# Side-chain substitutions in a minibinder against a cupin domain protein

The target is a cupin domain-containing protein from Gammaproteobacteria.

Target sequence: MKYSSELFLKGSEQERVKVDEGMFRQNLGFNDKLMLCRVNFETGSIGYTHAHPHSQVAYVESGAFDFTIGSETKRLVAGDCAYIPPNEQHGAVCIEAGVLLDIFSPVREDFLEDEDS

Starting binder sequence: SGAERELKRKRDAVRRKFYAVAREEVKRAARTGNEEQYQKLKDLYLRLNKAYIAGTPEGLEEQKRLLAEIRKFAKEADEAERAQ

This is the structural model for those sequences.
């Protein structure tokens, strides 16, 4: 196993990394097989449309988002989620400021290579 | 190749400019509650994404047309909001 987080993480102590305008990510629990991230969005922020080989679930902790997966768009609010299969094009528009919990399998190694501290 | 890297650089730059305008227009739609305006904005956004994903010179030209279109959309939306 190449990557592993601490067993217990306090969300308030995790570094917020600016991903883009109005978007900040915290890497939470992970190992080589899975990863949880918490992402804060300001209203109007856009998660760029992209694809990756990781399976992903995005859970809406708060706010409102229009998720597009492939050709389909749905409005998701607190308690809702999106399942993004491997290599599916997807993006999100933040309609009301809030938080996504993003779960990946396997780990997003690219999120860890820039965070040595 | 150098040509492929240059094309990607141009595609990324135009998308970034488009998203900068789109971000402000989502904020306007949220502030004003204008659902029709948001639906038009969403159409532009989805078309931009499709053009970007194509990854071709033709896709880049479509991105440029869409950037001009969203800038016109934003100007009209701003004028409409001020008129209220």
């Amino acid at each position: 196993m190449k990557y592993s987080s601490e067993l217990f993480l306090k969300g308030s102590e995790q570094e917020r990394v600016k991903v883009d305008e109005g978007m900040f990510r915290q890497n939470l629990g992970f190992n080589d097989k899975l990863m949880l991230c918490r992402v804060n969005f300001e209203t109007g922020s856009i998660g760029y449309t992209h694809a990756h080989p990781h399976s992903q679930v995005a859970y809406v902790e708060s706010g409102a988002f229009d998720f597009t997966i492939g050709s389909e768009t749905k409005r998701l609010v607190a308690g809702d989620c999106a399942y993004i299969p491997p290599n599916e094009q997807h993006g999100a528009v933040c309609i009301e400021a809030g938080v996504l919990l993003d779960i990946f399998s396997p780990v997003r190694e690219d999120f860890l290579e820039d965070e040595d501290s | 190749s150098g040509a492929e890297r240059e094309l990607k650089r141009k595609r990324d730059a135009v998308r970034r400019k488009f998203y900068a305008v789109a971000r402000e227009e989502v904020k306007r739609a949220a502030r004003t509650g204008n659902e029709e305006q948001y639906q038009k904005l969403k159409d532009l956004y989805l078309r931009l994404n499709k053009a970007y994903i194509a990854g071709t010179p033709e896709g880049l030209e479509e991105q440029k047309r869409l950037l001009a279109e969203i800038r016109k959309f934003a100007k009209e939306a701003d004028e409409a909001e001020r008129a209220q």

All structures and binding outcomes described here come from computational prediction, not from measurement.

## 1. Tyr38Asn

Tyr38Asn sharply decreases predicted affinity. In the starting design, our first baseline, Tyr38 of helix 2 hydrogen-bonds to target Asp66 and lies against both that residue and Ile95. Asparagine keeps no stable contact, probably because it is too short. New contacts from binder Val26 to target Ile95 and binder Lys42 to target Thr73 do not compensate.

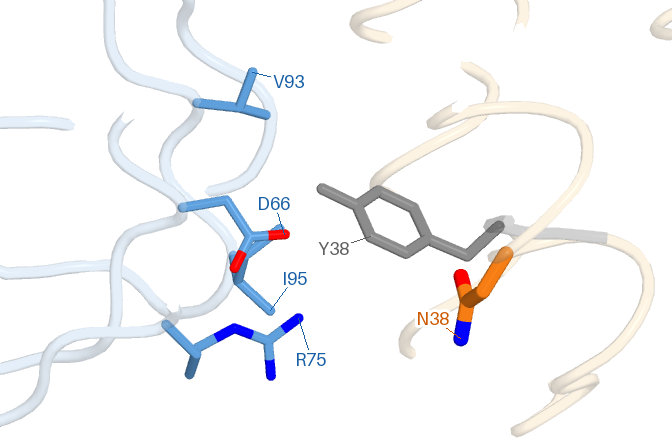
Tyr38Asn near Asp66, Arg75, Val93 and Ile95, with the old side chain gray, the new one orange and target residues blue. The close-ups each come from a single predicted structure, whose polar contacts are dashed; the text follows the consensus of the predictions, so the two can differ.

## 2. Ala22Lys

The Ala22Lys mutant is predicted to bind worse. In helix 1, alanine only grazes target Ile46, whereas lysine reaches both Ile46 and Val93. However, binder Val26 loses Val93 and binder Tyr45 loses Ile46. Lysine seems to displace its neighbors while bringing a charge onto a hydrophobic patch.

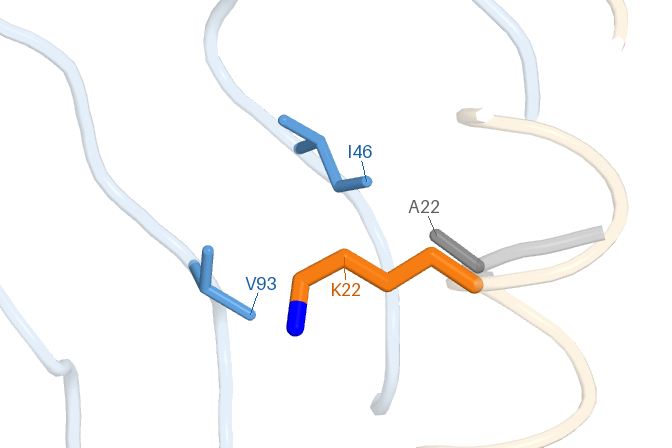
Ala22Lys with target Ile46 and Val93.

## 3. Arg23Lys and Lys27Asn

Together, Arg23Lys and Lys27Asn in helix 1 rank far worse. Lys23 preserves arginine's salt bridge to target Glu42 and its contact with Gly44, but lets go of Glu21. Asn27 stays against target Thr43 and adds a hydrogen bond to its backbone. These modest changes hardly explain so large a drop, and neither substitution can be singled out.

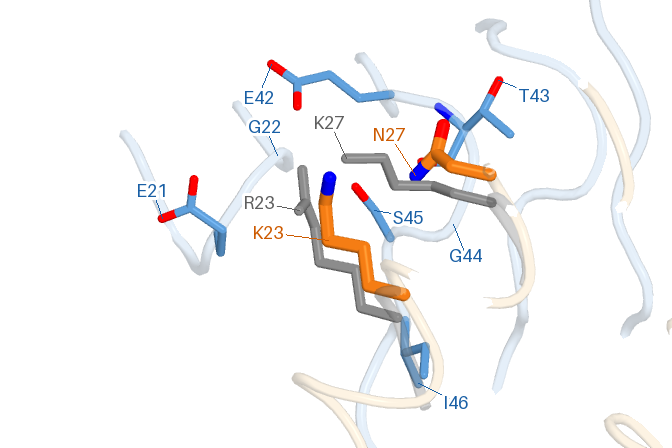
Arg23Lys and Lys27Asn beside target Glu21, Glu42, Thr43 and Gly44.

## 4. Val26Phe

Val26Phe leaves predicted affinity about the same. The helix 1 valine touches target Gly44 and Val93, and the ring adds Ile46. Binder Arg23 trades Gly44 for Ser45 and a salt bridge to Asp20, while binder Lys27 loses Thr43 and Tyr38 no longer rests against Asp66. Gains and losses appear to cancel, and valine stays.

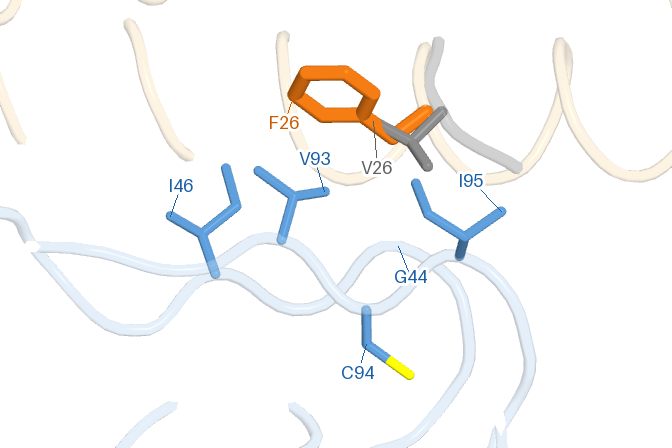
Val26Phe among target Gly44, Ile46, Val93 and Ile95.

## 5. Ile53Tyr

Ile53Tyr is predicted to weaken binding. Tyrosine retains the helix 2 isoleucine's contacts with target Thr49 and Gln89, and adds hydrogen bonds to the backbone of Thr49 and His50. Elsewhere, binder Lys27 parts from target Thr43 and binder Tyr45 from target Ile46. Accommodating the ring may shift the binder at a cost those bonds cannot repay.

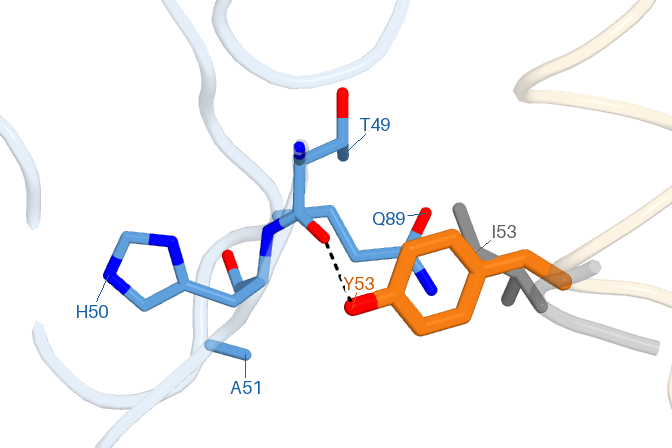
Ile53Tyr next to target Thr49, His50 and Gln89.

## 6. Tyr19Ser and Tyr38Lys

Combining Tyr19Ser with Tyr38Lys is computed to be strongly unfavorable. In the baseline, Tyr19 of helix 1 covers target Ile46 and Tyr48, while Tyr38 engages Asp66 and Ile95. The mutant cannot be placed reliably on the target, so its contacts are unknown. Removing an aromatic anchor from each helix is a plausible cause, though their shares cannot be separated.

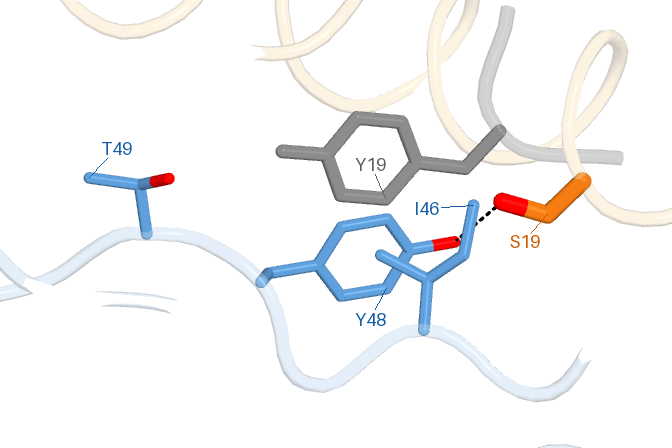
Tyr19Ser with target Ile46, Tyr48 and Thr49.

## 7. Ala29Tyr

With Ala29Tyr, predicted affinity increases. The helix 1 alanine has no lasting contact with the target, but tyrosine reaches Ile95 and hydrogen-bonds to Arg75. A ring tipped with a hydroxyl seems well suited to a hydrophobic side chain lying near a charged one. Although binder Lys27 loses Thr43 and Tyr45 loses Ile46, this mutant becomes the baseline.

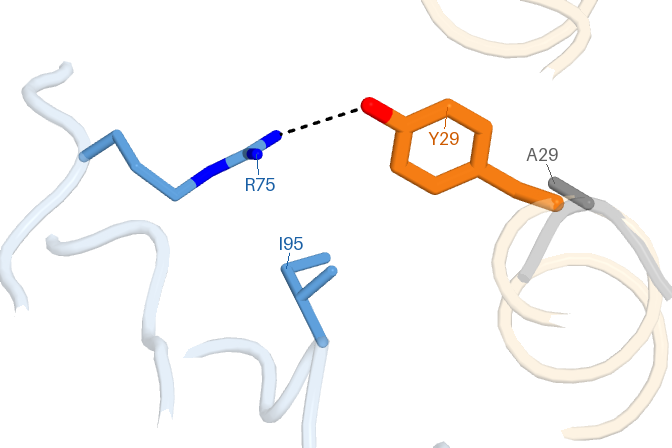
Ala29Tyr with target Arg75 and Ile95.

## 8. Ala22Phe and Leu41Ala

The pair Ala22Phe and Leu41Ala is predicted to bind better. Phe22 settles against target Ile46 and Val93, the patch lysine reached, but without a charge. Position 41 in helix 2 makes no persistent target contact as either residue. Binder Arg23 and Lys42 gain salt bridges to target Asp20 and Asp66, respectively, while Tyr38 loses its packing against Asp66.

The ring is the more visible change, but an indirect effect of Ala41 cannot be excluded. Both substitutions carry forward.

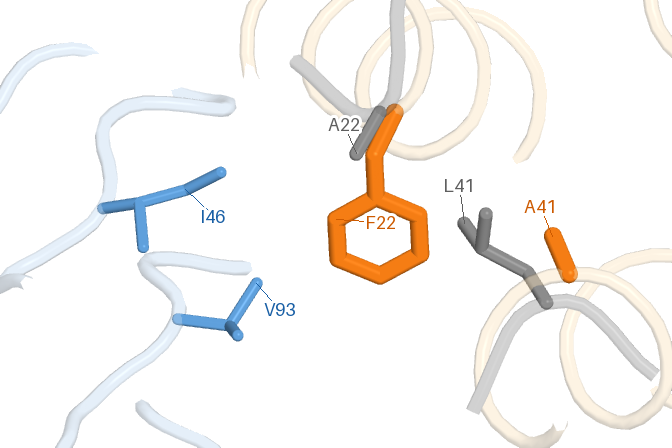
Ala22Phe and Leu41Ala, shown with target Ile46 and Val93.

## 9. Arg15Met and Arg23His

Arg15Met with Arg23His, both in helix 1, ranks worse. Methionine still lies against target Tyr48 but cannot make arginine's hydrogen bond to the Thr49 backbone. His23 bonds to the backbone of target Gly44, giving up Glu21 and the Asp20 salt bridge.

Binder Asn49 also loses its hydrogen bond to target Thr49, while binder Arg16 and Lys27 pick up Tyr48 and Thr43. The lost polar interactions probably matter, but either substitution could be responsible.

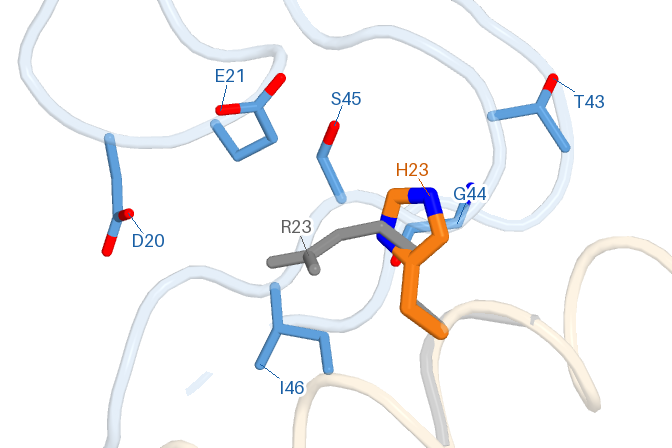
Arg23His near target Asp20, Glu21 and Gly44.

## 10. Lys17Glu

Lys17Glu is computed to be essentially neutral. Neither side chain engages the target from this helix 1 position, which presumably explains why reversing the charge matters so little. The baseline keeps lysine.

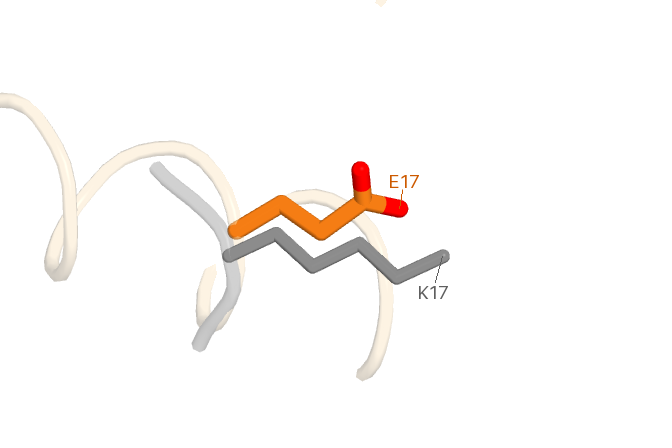
Lys17Glu, with no target residue near enough to draw.

## 11. Phe22Leu and Tyr29His

Predicted affinity decreases with Phe22Leu and Tyr29His. Leu22 holds target Ile46 but not Val93, and His29 only brushes Ile95, where tyrosine made firm contact. Binder Val26 also loses Val93. Binder Arg23 swaps target Asp20 for Glu42 and Ser45, and binder Glu35 pairs with target Arg75. Thinner hydrophobic coverage may outweigh these polar gains, though neither substitution is tested alone.

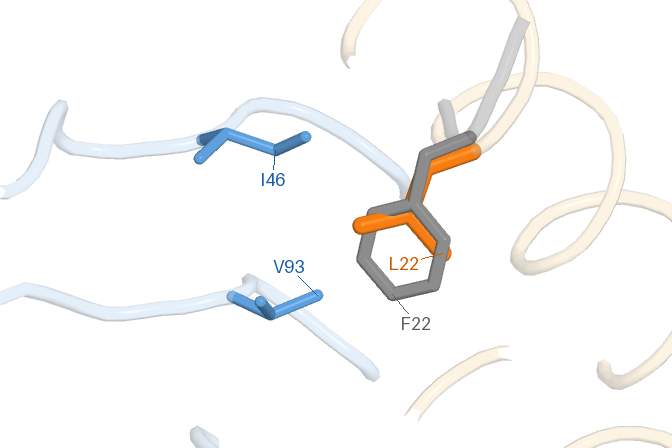
Phe22Leu with target Ile46 and Val93.

## 12. Tyr19Trp and Tyr29Phe

The mutant carrying Tyr19Trp and Tyr29Phe is predicted to bind much worse. Trp19 keeps target Tyr48 but loses Ile46, and neighboring binder Arg15 loses both Tyr48 and the Thr49 backbone. Phe29 still meets target Ile95. Binder Arg23 switches from Asp20 to Glu21, Glu35 pairs with Arg75, and Tyr38 regains its packing against Asp66.

The losses cluster around position 19, suggesting that the bulkier indole fits poorly, but the missing hydroxyl at 29 may also contribute.

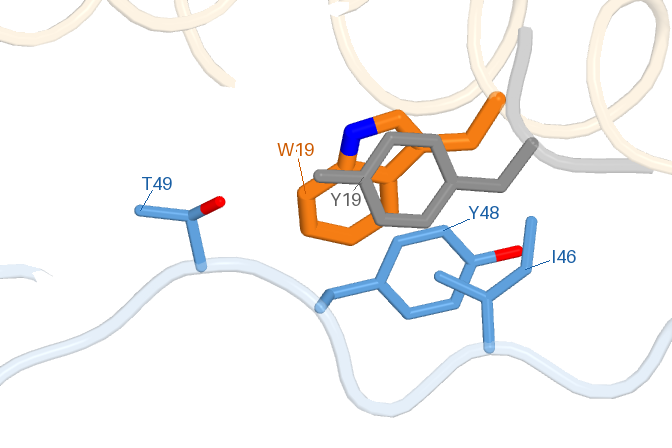
Tyr19Trp beside target Ile46, Tyr48 and Thr49.

## 13. Lys27Tyr

Lys27Tyr is computed to be unfavorable. Lysine only skims target Thr43 and Gly44, and tyrosine sits more fully against both, but binder Arg23 loses its salt bridge to Asp20. These small residues probably offer a ring too little hydrophobic surface to offset the disturbance.

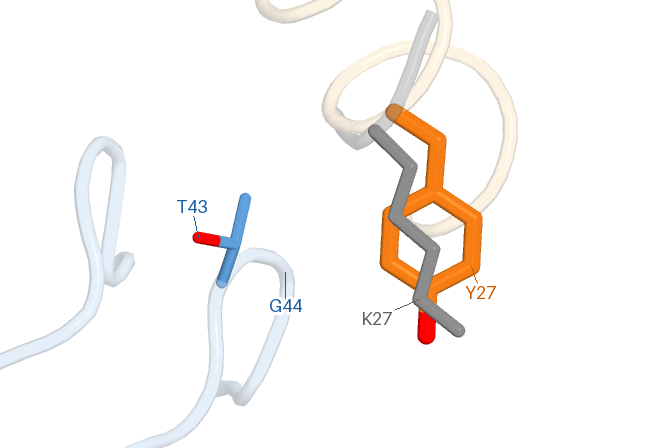
Lys27Tyr with target Thr43 and Gly44.

## 14. Lys42Phe

Lys42Phe is predicted to strengthen binding. The helix 2 lysine's salt bridge to target Asp66 gives way to a ring lying across Asp66, Thr73 and Val93. Binder Tyr29 also comes to rest against target Arg75, which gains a salt bridge from binder Glu35. Covering this strand surface appears to be worth more than the original ion pair, and Phe42 joins the baseline.

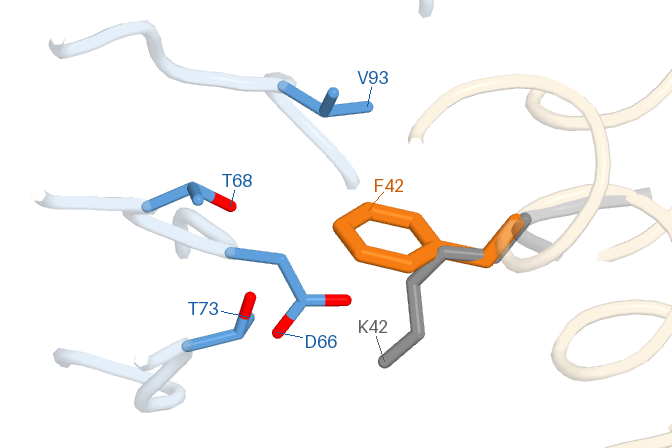
Lys42Phe with target Asp66, Thr68, Thr73 and Val93.

## 15. Phe22Met

Phe22Met ranks about level with the baseline. Methionine keeps target Ile46 and loses Val93, while binder Arg23 adds contacts with Ser45 and Ile46. A flexible hydrophobic chain apparently serves here too, so leucine's loss of Val93 need not explain the result of mutant 11. Phenylalanine remains.

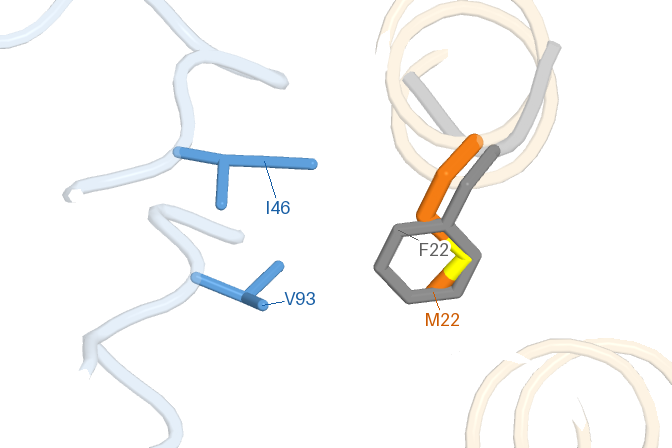
Phe22Met with target Ile46 and Val93.

## 16. Val26Phe

On the present baseline, Val26Phe greatly decreases predicted affinity. Valine touches target Gly44, Val93 and Ile95, whereas the ring exchanges Val93 for Thr43. Binder Tyr29 loses Ile95 and its hold on Arg75, hydrogen bond included, although binder Ile53 regains Thr49. The same substitution was neutral in mutant 4, so the rings since added at 22, 29 and 42 may leave no room for another.

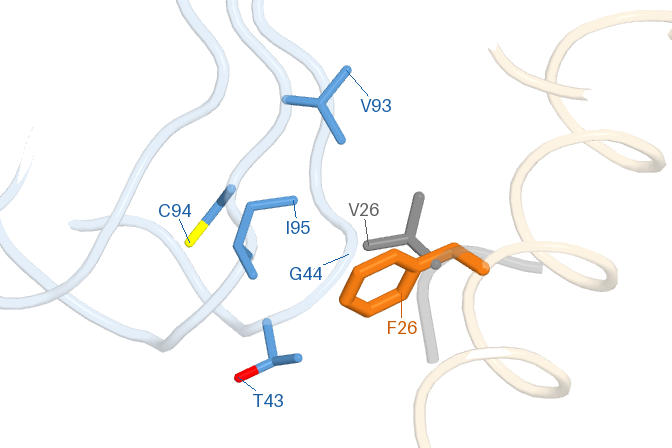
Val26Phe among target Thr43, Gly44, Val93 and Ile95.

## 17. Ile53Ala

Ile53Ala makes little difference to predicted binding. Isoleucine now contacts only target Gln89, which alanine scarcely reaches. This position appears to contribute little, even though tyrosine was costly there. Isoleucine is retained.

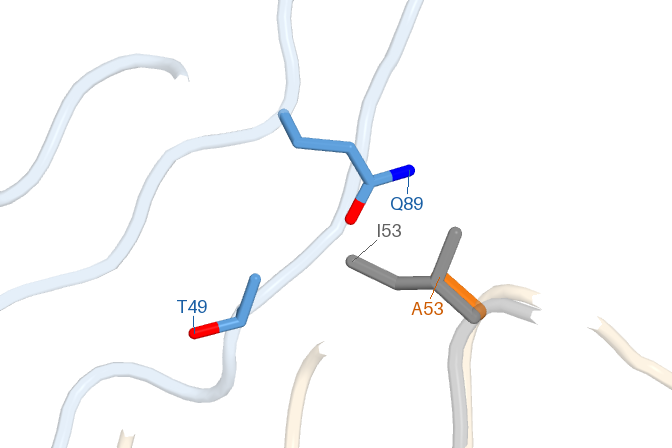
Ile53Ala near target Thr49 and Gln89.

## The final design

The best design is mutant 14, carrying Ala22Phe, Ala29Tyr, Leu41Ala and Lys42Phe. It ranks far better than the starting binder, and its interface is predicted with confidence.

Final binder sequence: SGAERELKRKRDAVRRKFYAVFREEVKRYARTGNEEQYQKAFDLYLRLNKAYIAGTPEGLEEQKRLLAEIRKFAKEADEAERAQ

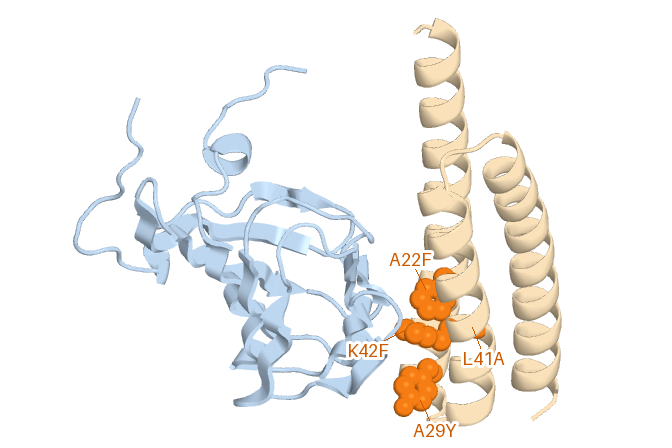
The final complex, with the target pale blue, the binder pale orange and side chains that differ from the start as orange spheres.

## What this target wants

The predictions favor hydrophobic coverage of the target's strand residues Ile46, Val93 and Ile95. Binder Tyr19, Phe22, Val26, Tyr29, Tyr38, Phe42 and Tyr45 supply it, with Leu46 alongside on target Thr68. Position 22 accepts phenylalanine or methionine, position 42 prefers phenylalanine to lysine, and position 26 does better with compact valine once rings surround it.

Tyrosine suits positions 29 and 38, where the rings meet target Ile95 and the hydroxyls bond to Arg75 and Asp66, respectively. Binder Glu35 adds a salt bridge to Arg75, and binder Arg15 and Asn49 hydrogen-bond to target Thr49. Arg15, Tyr19 and Arg23 seem worth keeping, although they were changed only in pairs. Glutamate at 17 and alanine at 53 are tolerated.

The predictions disfavor lysine at 22, short polar asparagine at 38, and tyrosine at 27 or 53. Several of these add contacts locally while neighbors lose theirs, so a substitution is best judged by what happens across the whole interface.